How does an antibody grip a surface where acidic side chains, which are costly to strip of water, sit right beside greasy ones? That is the problem posed by this site on ferrous iron transport protein A from an Acholeplasmataceae bacterium, where a carboxylate-rich loop runs into strands bearing valine and isoleucine.

The target sequence is: MRRIVLPKDKKVEDCFYIENDKVITLNNLKKNQIAKVLKIDIPSSTLRRRLLDMGLTKNTEVMVVNVAPFGSPITIKLRDYQLSVRKKDLENVIVEVIS

The starting antibody Fv is: VH: QVQLVQSGAEVKKPGASVKVSCKASGYTSTKYSSSWVRQAPGQGLEWMGVIQRDGNKIYAQKLQGRVTMTTDTSTSTAYMELRSLRSDDTAVYYCARNNGRRALVWGQGTTVTVSS VL: DIQMTQSPSSLSASVGDRVTITCRASEDVYKYFSWYQQKPGKAPKLLIYAASNLATGVPSRFSGSGSGTDFTLTISSLQPEDFATYYCQQLLYSRTFGQGTKLEIK

Computed backbone of the complex, before any changes:
């Protein structure tokens, strides 16, 4: 018996590329969503350097694993560790939602 | 068929505000992004901002602090308000939205003239 | 913001010519990239999305290629209705247009 694999990703991606709703800031990523870091567009060189040193680099996958009761801080998982970060500090981290 | 109809031409003085509306018809959902683009006379296109389908807003850096984009889902209308107008805000203002079939629908354009 | 630079700024060509317009992004925009056509007094029209996909109703003589920072729009056989201004746009997060390319028919 042959399995048929439908090319679902092609059709869905076409719609999203016209509207581009897949690319958001990391502060807007919801609990249990997974995203890939595309760029860090942060004016502060100190904050930018800190986030890069913590591993928020291009092509890194991140997932929000917890959101505090008032919405900040959030706990993100990346690489092999977790970080607690203020939601505000992620508003210029540009990510593509992959899950 | 889908259409976007914008509000009429406006003449404003420097320092005033303008709010342009963009009413959609023929859509069965409000789950589309709404974009705003302007074009000064004889110039190229300038992106102003977008409301993404989940409600996230992105504004052009140059306009941050002066622009507010909103939607009213009960009337299928998007709004763009530009404050503290200057003479270089004179332009045709366009709204655009995905038509659900791999195309964009554009409003007819709204001429805003800012003169001292 | 990401800067988009089109080349050339204007060109003249004859009906039947193959025309190529290029656009360079100041940083990687992946495939979040579109081409538009605009005729005088009209709203722009989407031609190409995701760098290479034709929008609905766009003639097959239009094609797009590229990814990352370097993108190309090609018209394989220029028609009289193709004289217009062409704009590229990146849509990674903020969105910015190139300065435009005015195509005039000789």
């Amino acid at each position: 018996m042959r399995r048929i694999v439908l090319p679902k990703d092609k059709k869905v991606e076409d719609c999203f590329y016209i509207e581009n709703d897949k690319v958001i800031t990391l502060n807007n990523l919801k609990k249990n969503q997974i995203a890939k870091v595309l760029k860090i567009d942060i004016p502060s060189s100190t904050l930018r350097r800190r986030l890069l040193d913590m591993g928020l680099t291009k092509n890194t996958e991140v997932m929000v694993v917890n959101v505090a009761p008032f919405g900040s801080p959030i706990t993100i998982k990346l690489r092999d560790y977790q970080l607690s970060v203020r939601k505000k500090d992620l508003e210029n981290v540009i990510v593509e939602v992959i899950s | 068929q889908v259409q976007l109809v914008q509000s009429g031409a406006e003449v404003k003085k420097p320092g005033a505000s303008v709010k342009v509306s963009c009413k959609a018809s023929g859509y069965t959902s409000t789950k589309y992004s709404s974009s705003w683009v302007r074009q000064a006379p004889g110039q190229g296109l300038e992106w102003m901002g977008v409301i993404q389908r989940d409600g996230n807003k992105i504004y052009a850096q140059k306009l941050q602090g002066r622009v507010t984009m909103t939607t009213d889902t009960s009337t299928s209308t998007a709004y763009m308000e530009l404050r503290s107008l200057r003479s270089d805000d004179t332009a045709v203002y366009y709204c655009a939205r995905n038509n659900g079939r791999r195309a964009l629908v554009w409003g007819q354009g709204t001429t805003v003239t800012v003169s001292s | 913001d990401i800067q988009m630079t089109q080349s050339p700024s204007s060109l003249s060509a004859s009906v039947g010519d193959r025309v190529t317009i290029t656009c360079r992004a100041s940083e990687d925009v992946y495939k979040y990239f579109s081409w538009y056509q605009q005729k005088p007094g009209k709203a722009p029209k989407l031609l190409i999305y995701a760098a290479s996909n034709l929008a609905t109703g766009v003639p097959s003589r239009f094609s797009g290629s590229g990814s990352g920072t370097d993108f190309t729009l090609t018209i394989s056989s220029l028609q009289p209705e193709d004289f217009a201004t062409y704009y590229c746009q990146q849509l990674l997060y903020s969105r910015t247009f190139g300065q435009g390319t005015k195509l005039e028919i000789k």

Every structure and outcome here is a computed prediction, with nothing measured in a lab. Numbering runs sequentially along each chain rather than by an antibody scheme. Binder residues are marked heavy-chain or light-chain, and unmarked residues are the target's. Each variant is made from the running best, initially the starting design.

Heavy-chain Arg101, in CDR-H3, has no steady contact with the target. Would the binder bind better or worse after R101K? Neither; it is predicted to be similar, and the edit is dropped. Lysine finds no partner either, and the modelled loss of a salt bridge elsewhere, from heavy-chain Arg53 to Asp21, makes no evident difference.

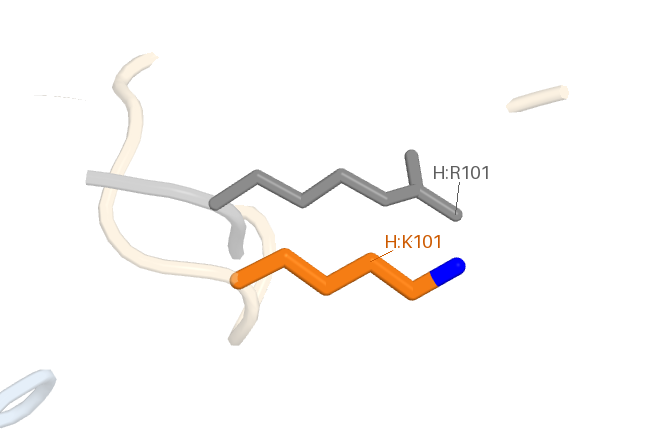
Heavy-chain R101K has no target residue near enough to draw; close-ups show old side chains in gray, new ones in orange and target residues in blue. These views use one predicted model apiece and draw its polar contacts as dashes; the description keeps to bonds found in a majority of the models.

In CDR-L1, light-chain Glu27 and Asp28 form salt bridges with Lys39 and Lys58. Is pairing E27Q with D28Y likely to harm binding? No, the prediction is neutral, and the running best stays. The binder takes a different pose, with the glutamine grazing Asn27 and Glu91 and the tyrosine grazing Asn92, so this says little about what the bridges were worth.

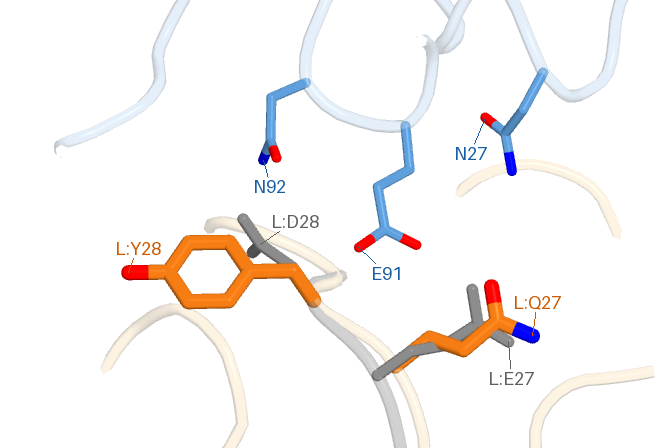
Light-chain E27Q and D28Y appear with target Asn27, Glu91 and Asn92, the old binder overlaid on the new pose.

Light-chain Tyr30 lies against Leu38 and Lys58 and bonds to the Leu38 backbone. Light-chain Tyr32 rests on Tyr17, Asn20 and Val23 and bonds to Glu96, while light-chain Asn53 brushes Asp14. Are Y30W, Y32N and N53I together a gain or a loss? Seemingly a loss in predicted binding. The binder relocates, placing the tryptophan on Pro73, Ser84 and Arg86 and the new asparagine on Leu83, with the isoleucine unengaged. The two tyrosines may have helped hold the original pose.

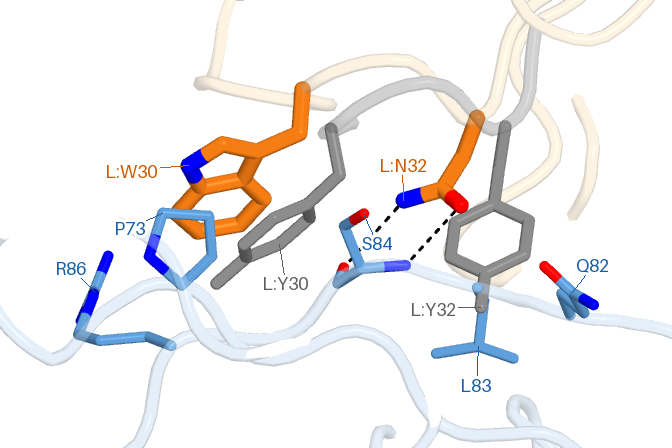
Light-chain Y30W and Y32N appear with target Pro73, Leu83, Ser84 and Arg86, the old binder overlaid on the new pose.

Heavy-chain Lys57 and Arg101 lack steady contacts, while light-chain Leu92, in CDR-L3, leans on Lys39 and bonds to Asn20 through its backbone. Where does a variant with heavy-chain K57I and R101K plus light-chain L92N stand? Ahead in predicted binding, so it becomes the running best. The pose shifts: the asparagine hydrogen-bonds to Asn20, the isoleucine's backbone bonds to Asn28, and the lysine skims the acidic loop. Heavy-chain Asn56 also reaches Lys30, and heavy-chain Gln61 reaches Asp41 and Pro43. R101K was neutral alone, which points toward the other edits without separating them.

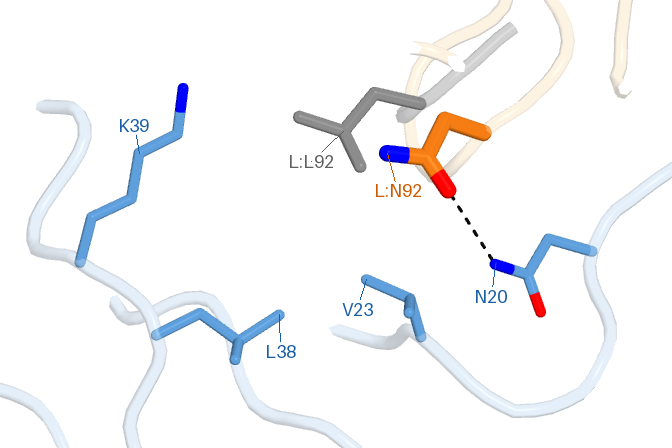
Light-chain L92N is shown with target Asn20, Val23, Leu38 and Lys39.

Light-chain Leu91 touches Glu19 and shares a backbone hydrogen bond with Asn20, and light-chain Arg95 now forms a salt bridge with Glu19. Is combining L91Q and R95Y neutral for binding? No, it is predicted to help, and both edits are carried forward. The glutamine keeps those contacts and adds Ile18, while the tyrosine lies against Glu19. A close fit here may matter more than the lost charge pair, though neither edit is tested alone.

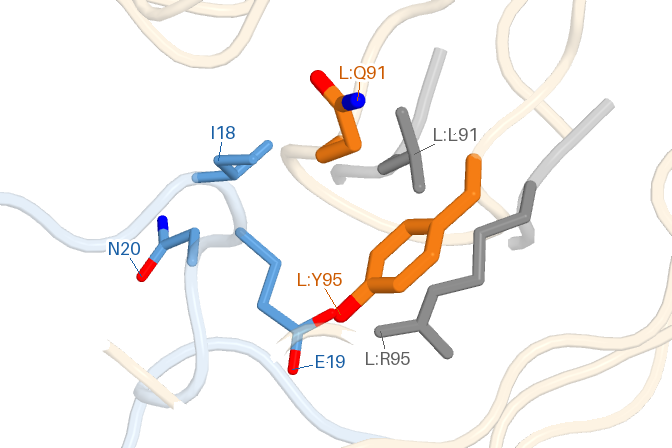
Light-chain L91Q and R95Y are shown with target Ile18, Glu19 and Asn20.

Light-chain Asn92 hydrogen-bonds to Asn20. Would the binder do better or worse after N92G? Worse, the prediction suggests, so the asparagine stays. Glycine only grazes Asn20 and Val23. The missing hydrogen bond is the likely cost, perhaps along with a floppier loop.

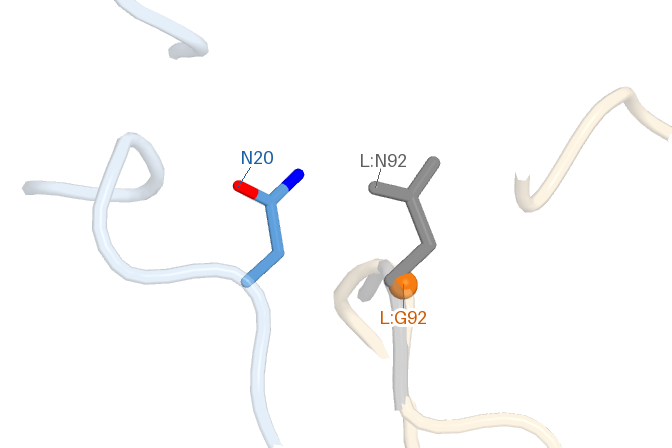
Light-chain N92G appears with target Asn20, the old binder overlaid on the new pose.

Light-chain Ser94, also in CDR-L3, has no steady partner. Is S94R likely to harm binding? No, it is predicted to help, and it joins the running best. Arginine forms a salt bridge with Asp41 and hydrogen-bonds to Asn92 and the Glu91 backbone. Heavy-chain Gln61 and Gln64 gain bonds to the same patch. A long side chain ending in a positive group with several hydrogen-bond donors seems well matched to this cluster of oxygens.

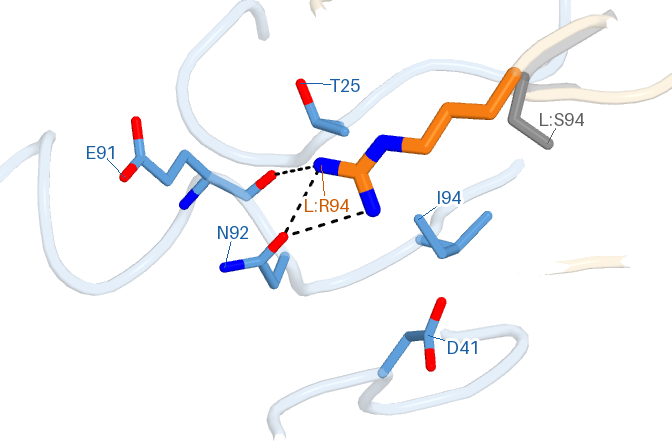
Light-chain S94R is shown with target Asp41, Glu91 and Asn92.

Light-chain Arg94 now ties together Asp41, Glu91 and Asn92. Is R94L a gain or a loss? A large loss in predicted binding. Leucine settles against Lys39, the pose shifts, and heavy-chain Asn56 loses Lys30. A hydrocarbon side chain can replace none of arginine's bonds, which probably explains the drop.

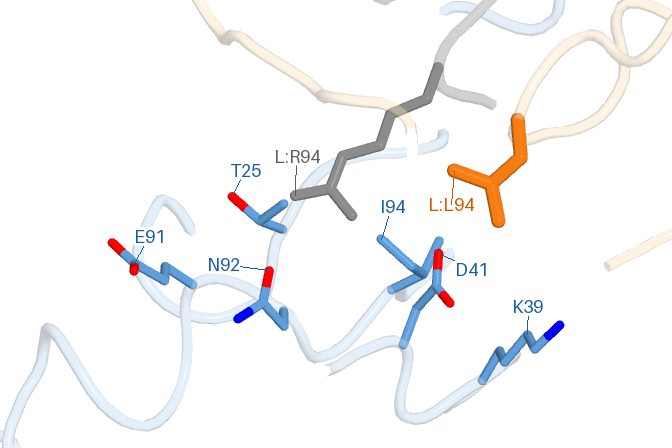
Light-chain R94L is shown with target Lys39, Asp41, Glu91 and Asn92.

Heavy-chain Gln52, in CDR-H2, rests against Asp21. Where does Q52T stand relative to the running best? Level in predicted binding, and it is not kept. The shorter threonine makes no steady contact, while heavy-chain Arg102 picks up Glu13. The glutamine's contact appears dispensable.

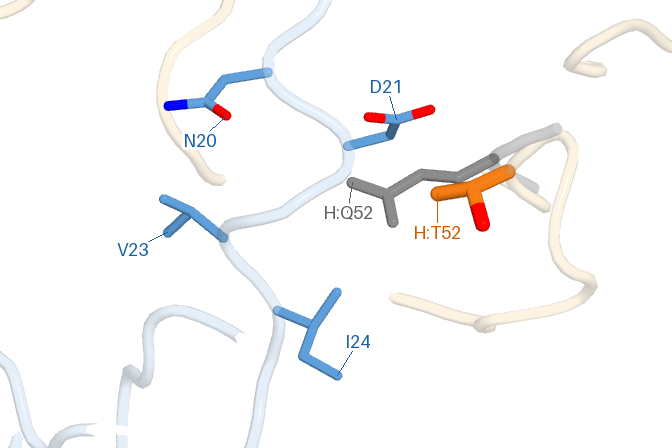
Heavy-chain Q52T is shown with target Asn20, Asp21, Val23 and Ile24.

Light-chain Asn92 bonds to Asn20, and light-chain Arg94 to Asp41, Glu91 and Asn92. Is N92I with R94K a neutral change? No, it is predicted to be highly detrimental. In a shifted pose, the isoleucine meets Leu38 and the lysine holds nothing steadily. Positive charge alone may not replace arginine's branched tip, but the lost asparagine could share the blame.

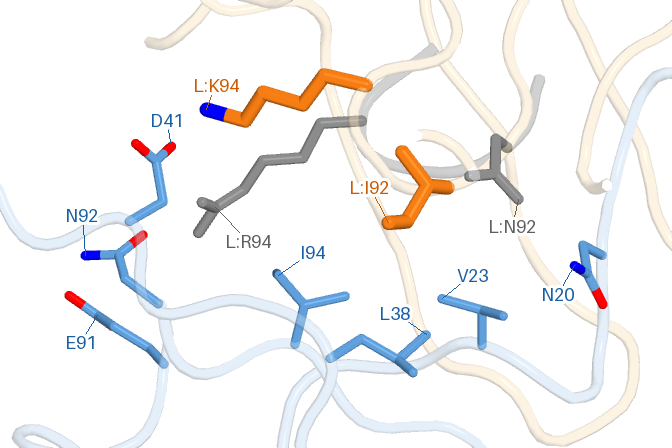
Light-chain N92I and R94K are shown with target Asn20, Leu38, Asp41, Glu91 and Asn92.

Heavy-chain Val50 brushes Glu19, heavy-chain Arg53 forms a salt bridge with Asp21, and heavy-chain Gly100 brushes Phe16. Would binding be better or worse after V50T, R53I and G100S? Worse, as modelled. The threonine still only skims Glu19 and the serine meets Tyr17, but the isoleucine has no partner. Losing the bridge is a plausible cause, although heavy-chain Gln61 and Gln64 also lose their bonds to Asn92.

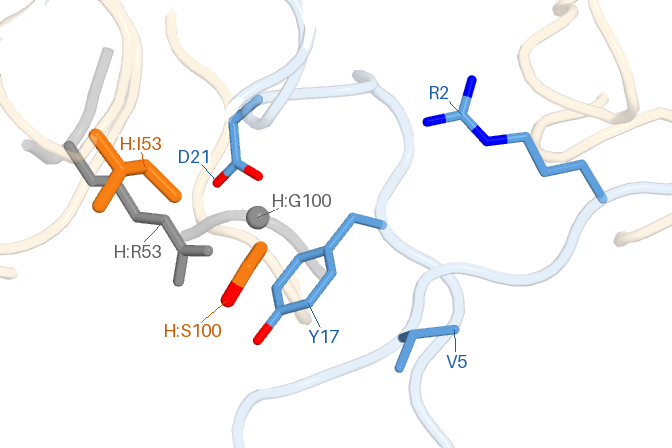
Heavy-chain R53I and G100S are shown with target Tyr17 and Asp21.

Heavy-chain Asn56, in CDR-H2, nestles against Ile24 and Asn28 and hydrogen-bonds to Lys30. Is N56H likely to harm binding? Yes, the predicted harm is large. Histidine keeps the packing but not the bond, and heavy-chain Gln64 loses its bond to Asn92. The ring presumably cannot put an acceptor where the smaller amide does.

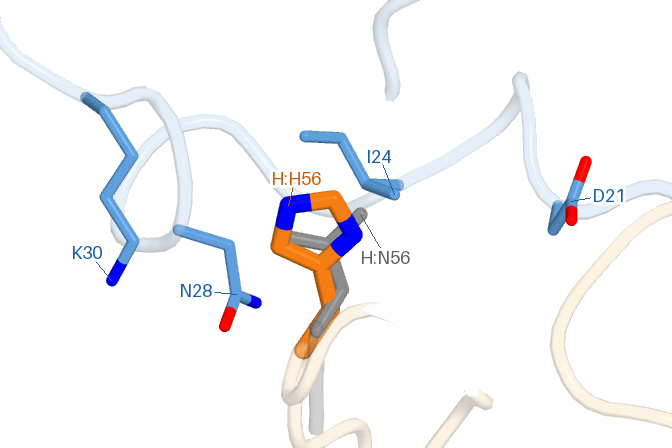
Heavy-chain N56H is shown with target Ile24, Asn28 and Lys30.

Heavy-chain Arg53 pairs with Asp21, light-chain Ser34 grazes Ile18, and light-chain Tyr93 covers Val23, Lys39 and Ile94 while hydrogen-bonding to Lys39. Is heavy-chain R53N with light-chain S34N and Y93F a gain or a loss? Seemingly a loss in predicted binding. The Asp21 bridge disappears, and the contact with Ile18 stays faint. Phenylalanine covers Val23, Ile24, Thr25 and Ile94 but has no hydroxyl for Lys39. Either missing polar link could be responsible.

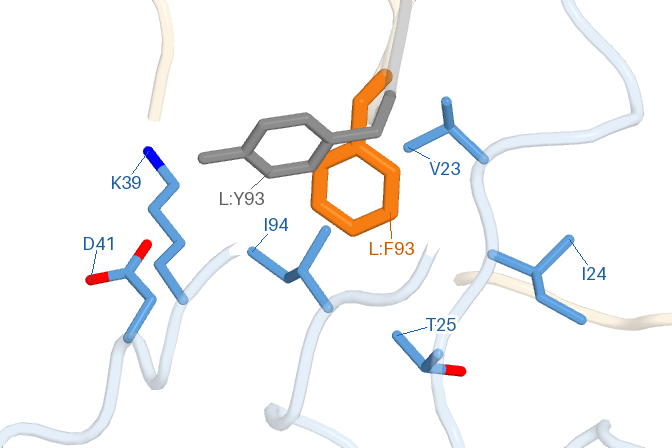
Light-chain Y93F is shown with target Val23, Ile24, Thr25, Lys39 and Ile94.

Heavy-chain Gln52 touches Asp21, and heavy-chain Ile58 touches Ile24. Where does a variant with Q52K and I58L stand? Far behind the running best in predicted binding. Yet the lysine bonds to the backbone of Asn20 and Val23, and the leucine reaches both Ile24 and Thr25. Light-chain Tyr93 slips off Lys39, but the contacts do not readily explain so large a drop.

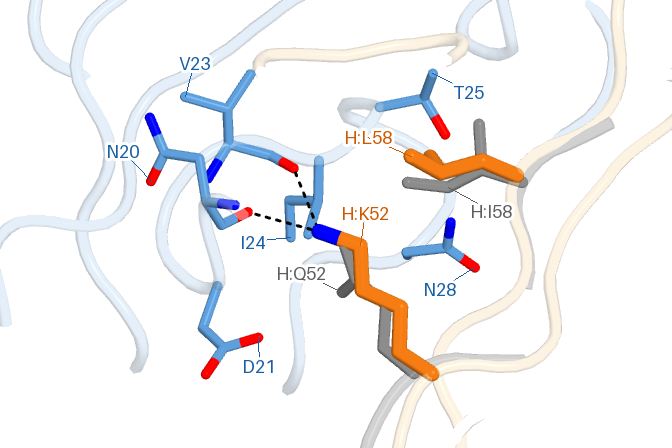
Heavy-chain Q52K and I58L are shown with target Asn20, Asp21, Val23, Ile24 and Thr25.

Light-chain Glu27 pairs with Lys39, light-chain Tyr32 lies on Glu19 and Asn20, and light-chain Asn53 has no steady contact. Are E27D, Y32I and N53K neutral together? No, they are predicted to be detrimental. The aspartate keeps the bridge, the isoleucine keeps tyrosine's neighbors and adds Ile4, and the lysine meets Phe16. The contacts offer no clear cause.

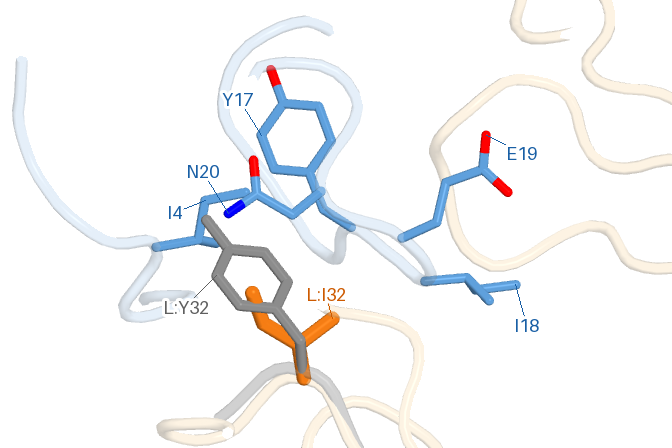
Light-chain Y32I is shown with target Ile4, Glu19 and Asn20.

Heavy-chain Asn56 touches Ile24 and Asn28 and bonds to Lys30, heavy-chain Lys101 skims Asp14 and Ile18, and light-chain Tyr32 lies on Glu19 and Asn20. Would binding be better or worse after heavy-chain N56K and K101L plus light-chain Y32F? Much worse, by prediction. No reliable pose emerges, so there are no new contacts to read. A lysine facing Lys30 could repel it, but this is conjecture.

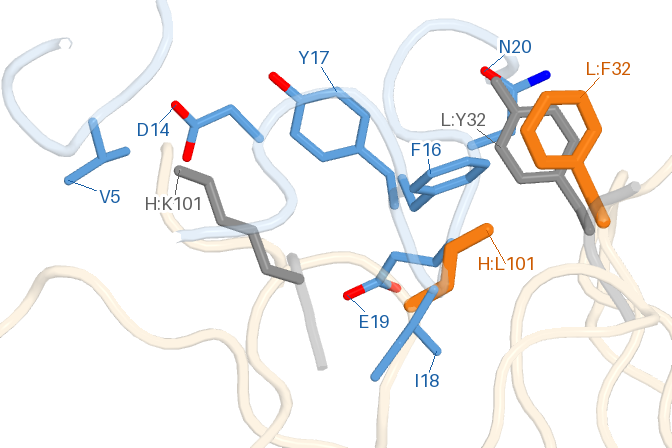
Heavy-chain K101L and light-chain Y32F appear with target Asp14, Ile18, Glu19 and Asn20, the variant overlaid on the earlier pose.

Light-chain Gln91 lies against Ile18 and Glu19 and shares a backbone bond with Asn20. Is Q91E likely to harm binding? Yes, the predicted harm is severe. Only the backbone bond survives. Glutamate has nearly the same shape as glutamine, so repulsion from Glu19 is the likely cause.

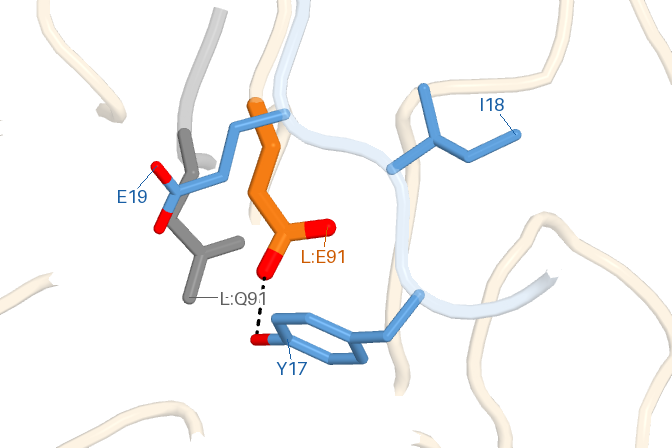
Light-chain Q91E is shown with target Tyr17, Ile18 and Glu19.

Heavy-chain Asp54 sits close to the like-charged Asp21, and light-chain Tyr49, in the framework, rests on Ile18. Is heavy-chain D54S with light-chain Y49A a gain or a loss? Seemingly a wash in predicted binding, so neither is kept. The serine makes no steady contact, and the pose shifts to bring the alanine and heavy-chain Asn98 and Leu104 onto Tyr17. Relieved repulsion and new contacts may offset the lost packing on Ile18.

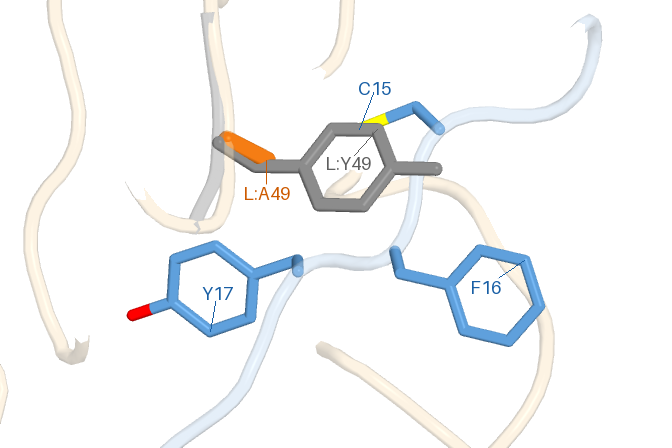
Light-chain Y49A appears with target Cys15, Phe16 and Tyr17, the old binder overlaid on the new pose.

The best design overall carries heavy-chain K57I and R101K with light-chain L91Q, L92N, S94R and R95Y. It is predicted to bind far better than the start, with a confidently modelled interface.

Its sequence is: VH: QVQLVQSGAEVKKPGASVKVSCKASGYTSTKYSSSWVRQAPGQGLEWMGVIQRDGNIIYAQKLQGRVTMTTDTSTSTAYMELRSLRSDDTAVYYCARNNGKRALVWGQGTTVTVSS VL: DIQMTQSPSSLSASVGDRVTITCRASEDVYKYFSWYQQKPGKAPKLLIYAASNLATGVPSRFSGSGSGTDFTLTISSLQPEDFATYYCQQQNYRYTFGQGTKLEIK

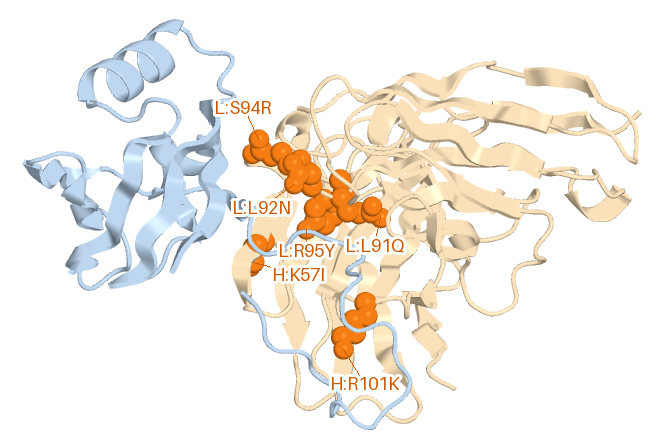
The final complex shows the target in pale blue, the binder in pale orange and the side chains that differ from the start as orange spheres.

What does this target want from a binder? The predictions favor precisely placed polar groups in CDR-L3 and CDR-H2. Single edits support light-chain Arg94 for Asp41, Glu91 and Asn92, light-chain Asn92 for Asn20, heavy-chain Asn56 for Lys30, and an uncharged light-chain Gln91 beside Glu19. Combined edits give weaker support to heavy-chain Arg53 opposite Asp21, light-chain Tyr93 over Val23, Lys39 and Ile94, and light-chain Tyr32 and Tyr95 against Glu19.

The predictions disfavor an acid at light-chain 91, leucine at light-chain 94, glycine at light-chain 92 and histidine at heavy-chain 56. Threonine at heavy-chain 52 and either basic residue at heavy-chain 101 appear tolerated. Extra contacts alone do not ensure better predicted binding, and even a conservative-looking swap can be costly when it removes a hydrogen bond or adds a like charge.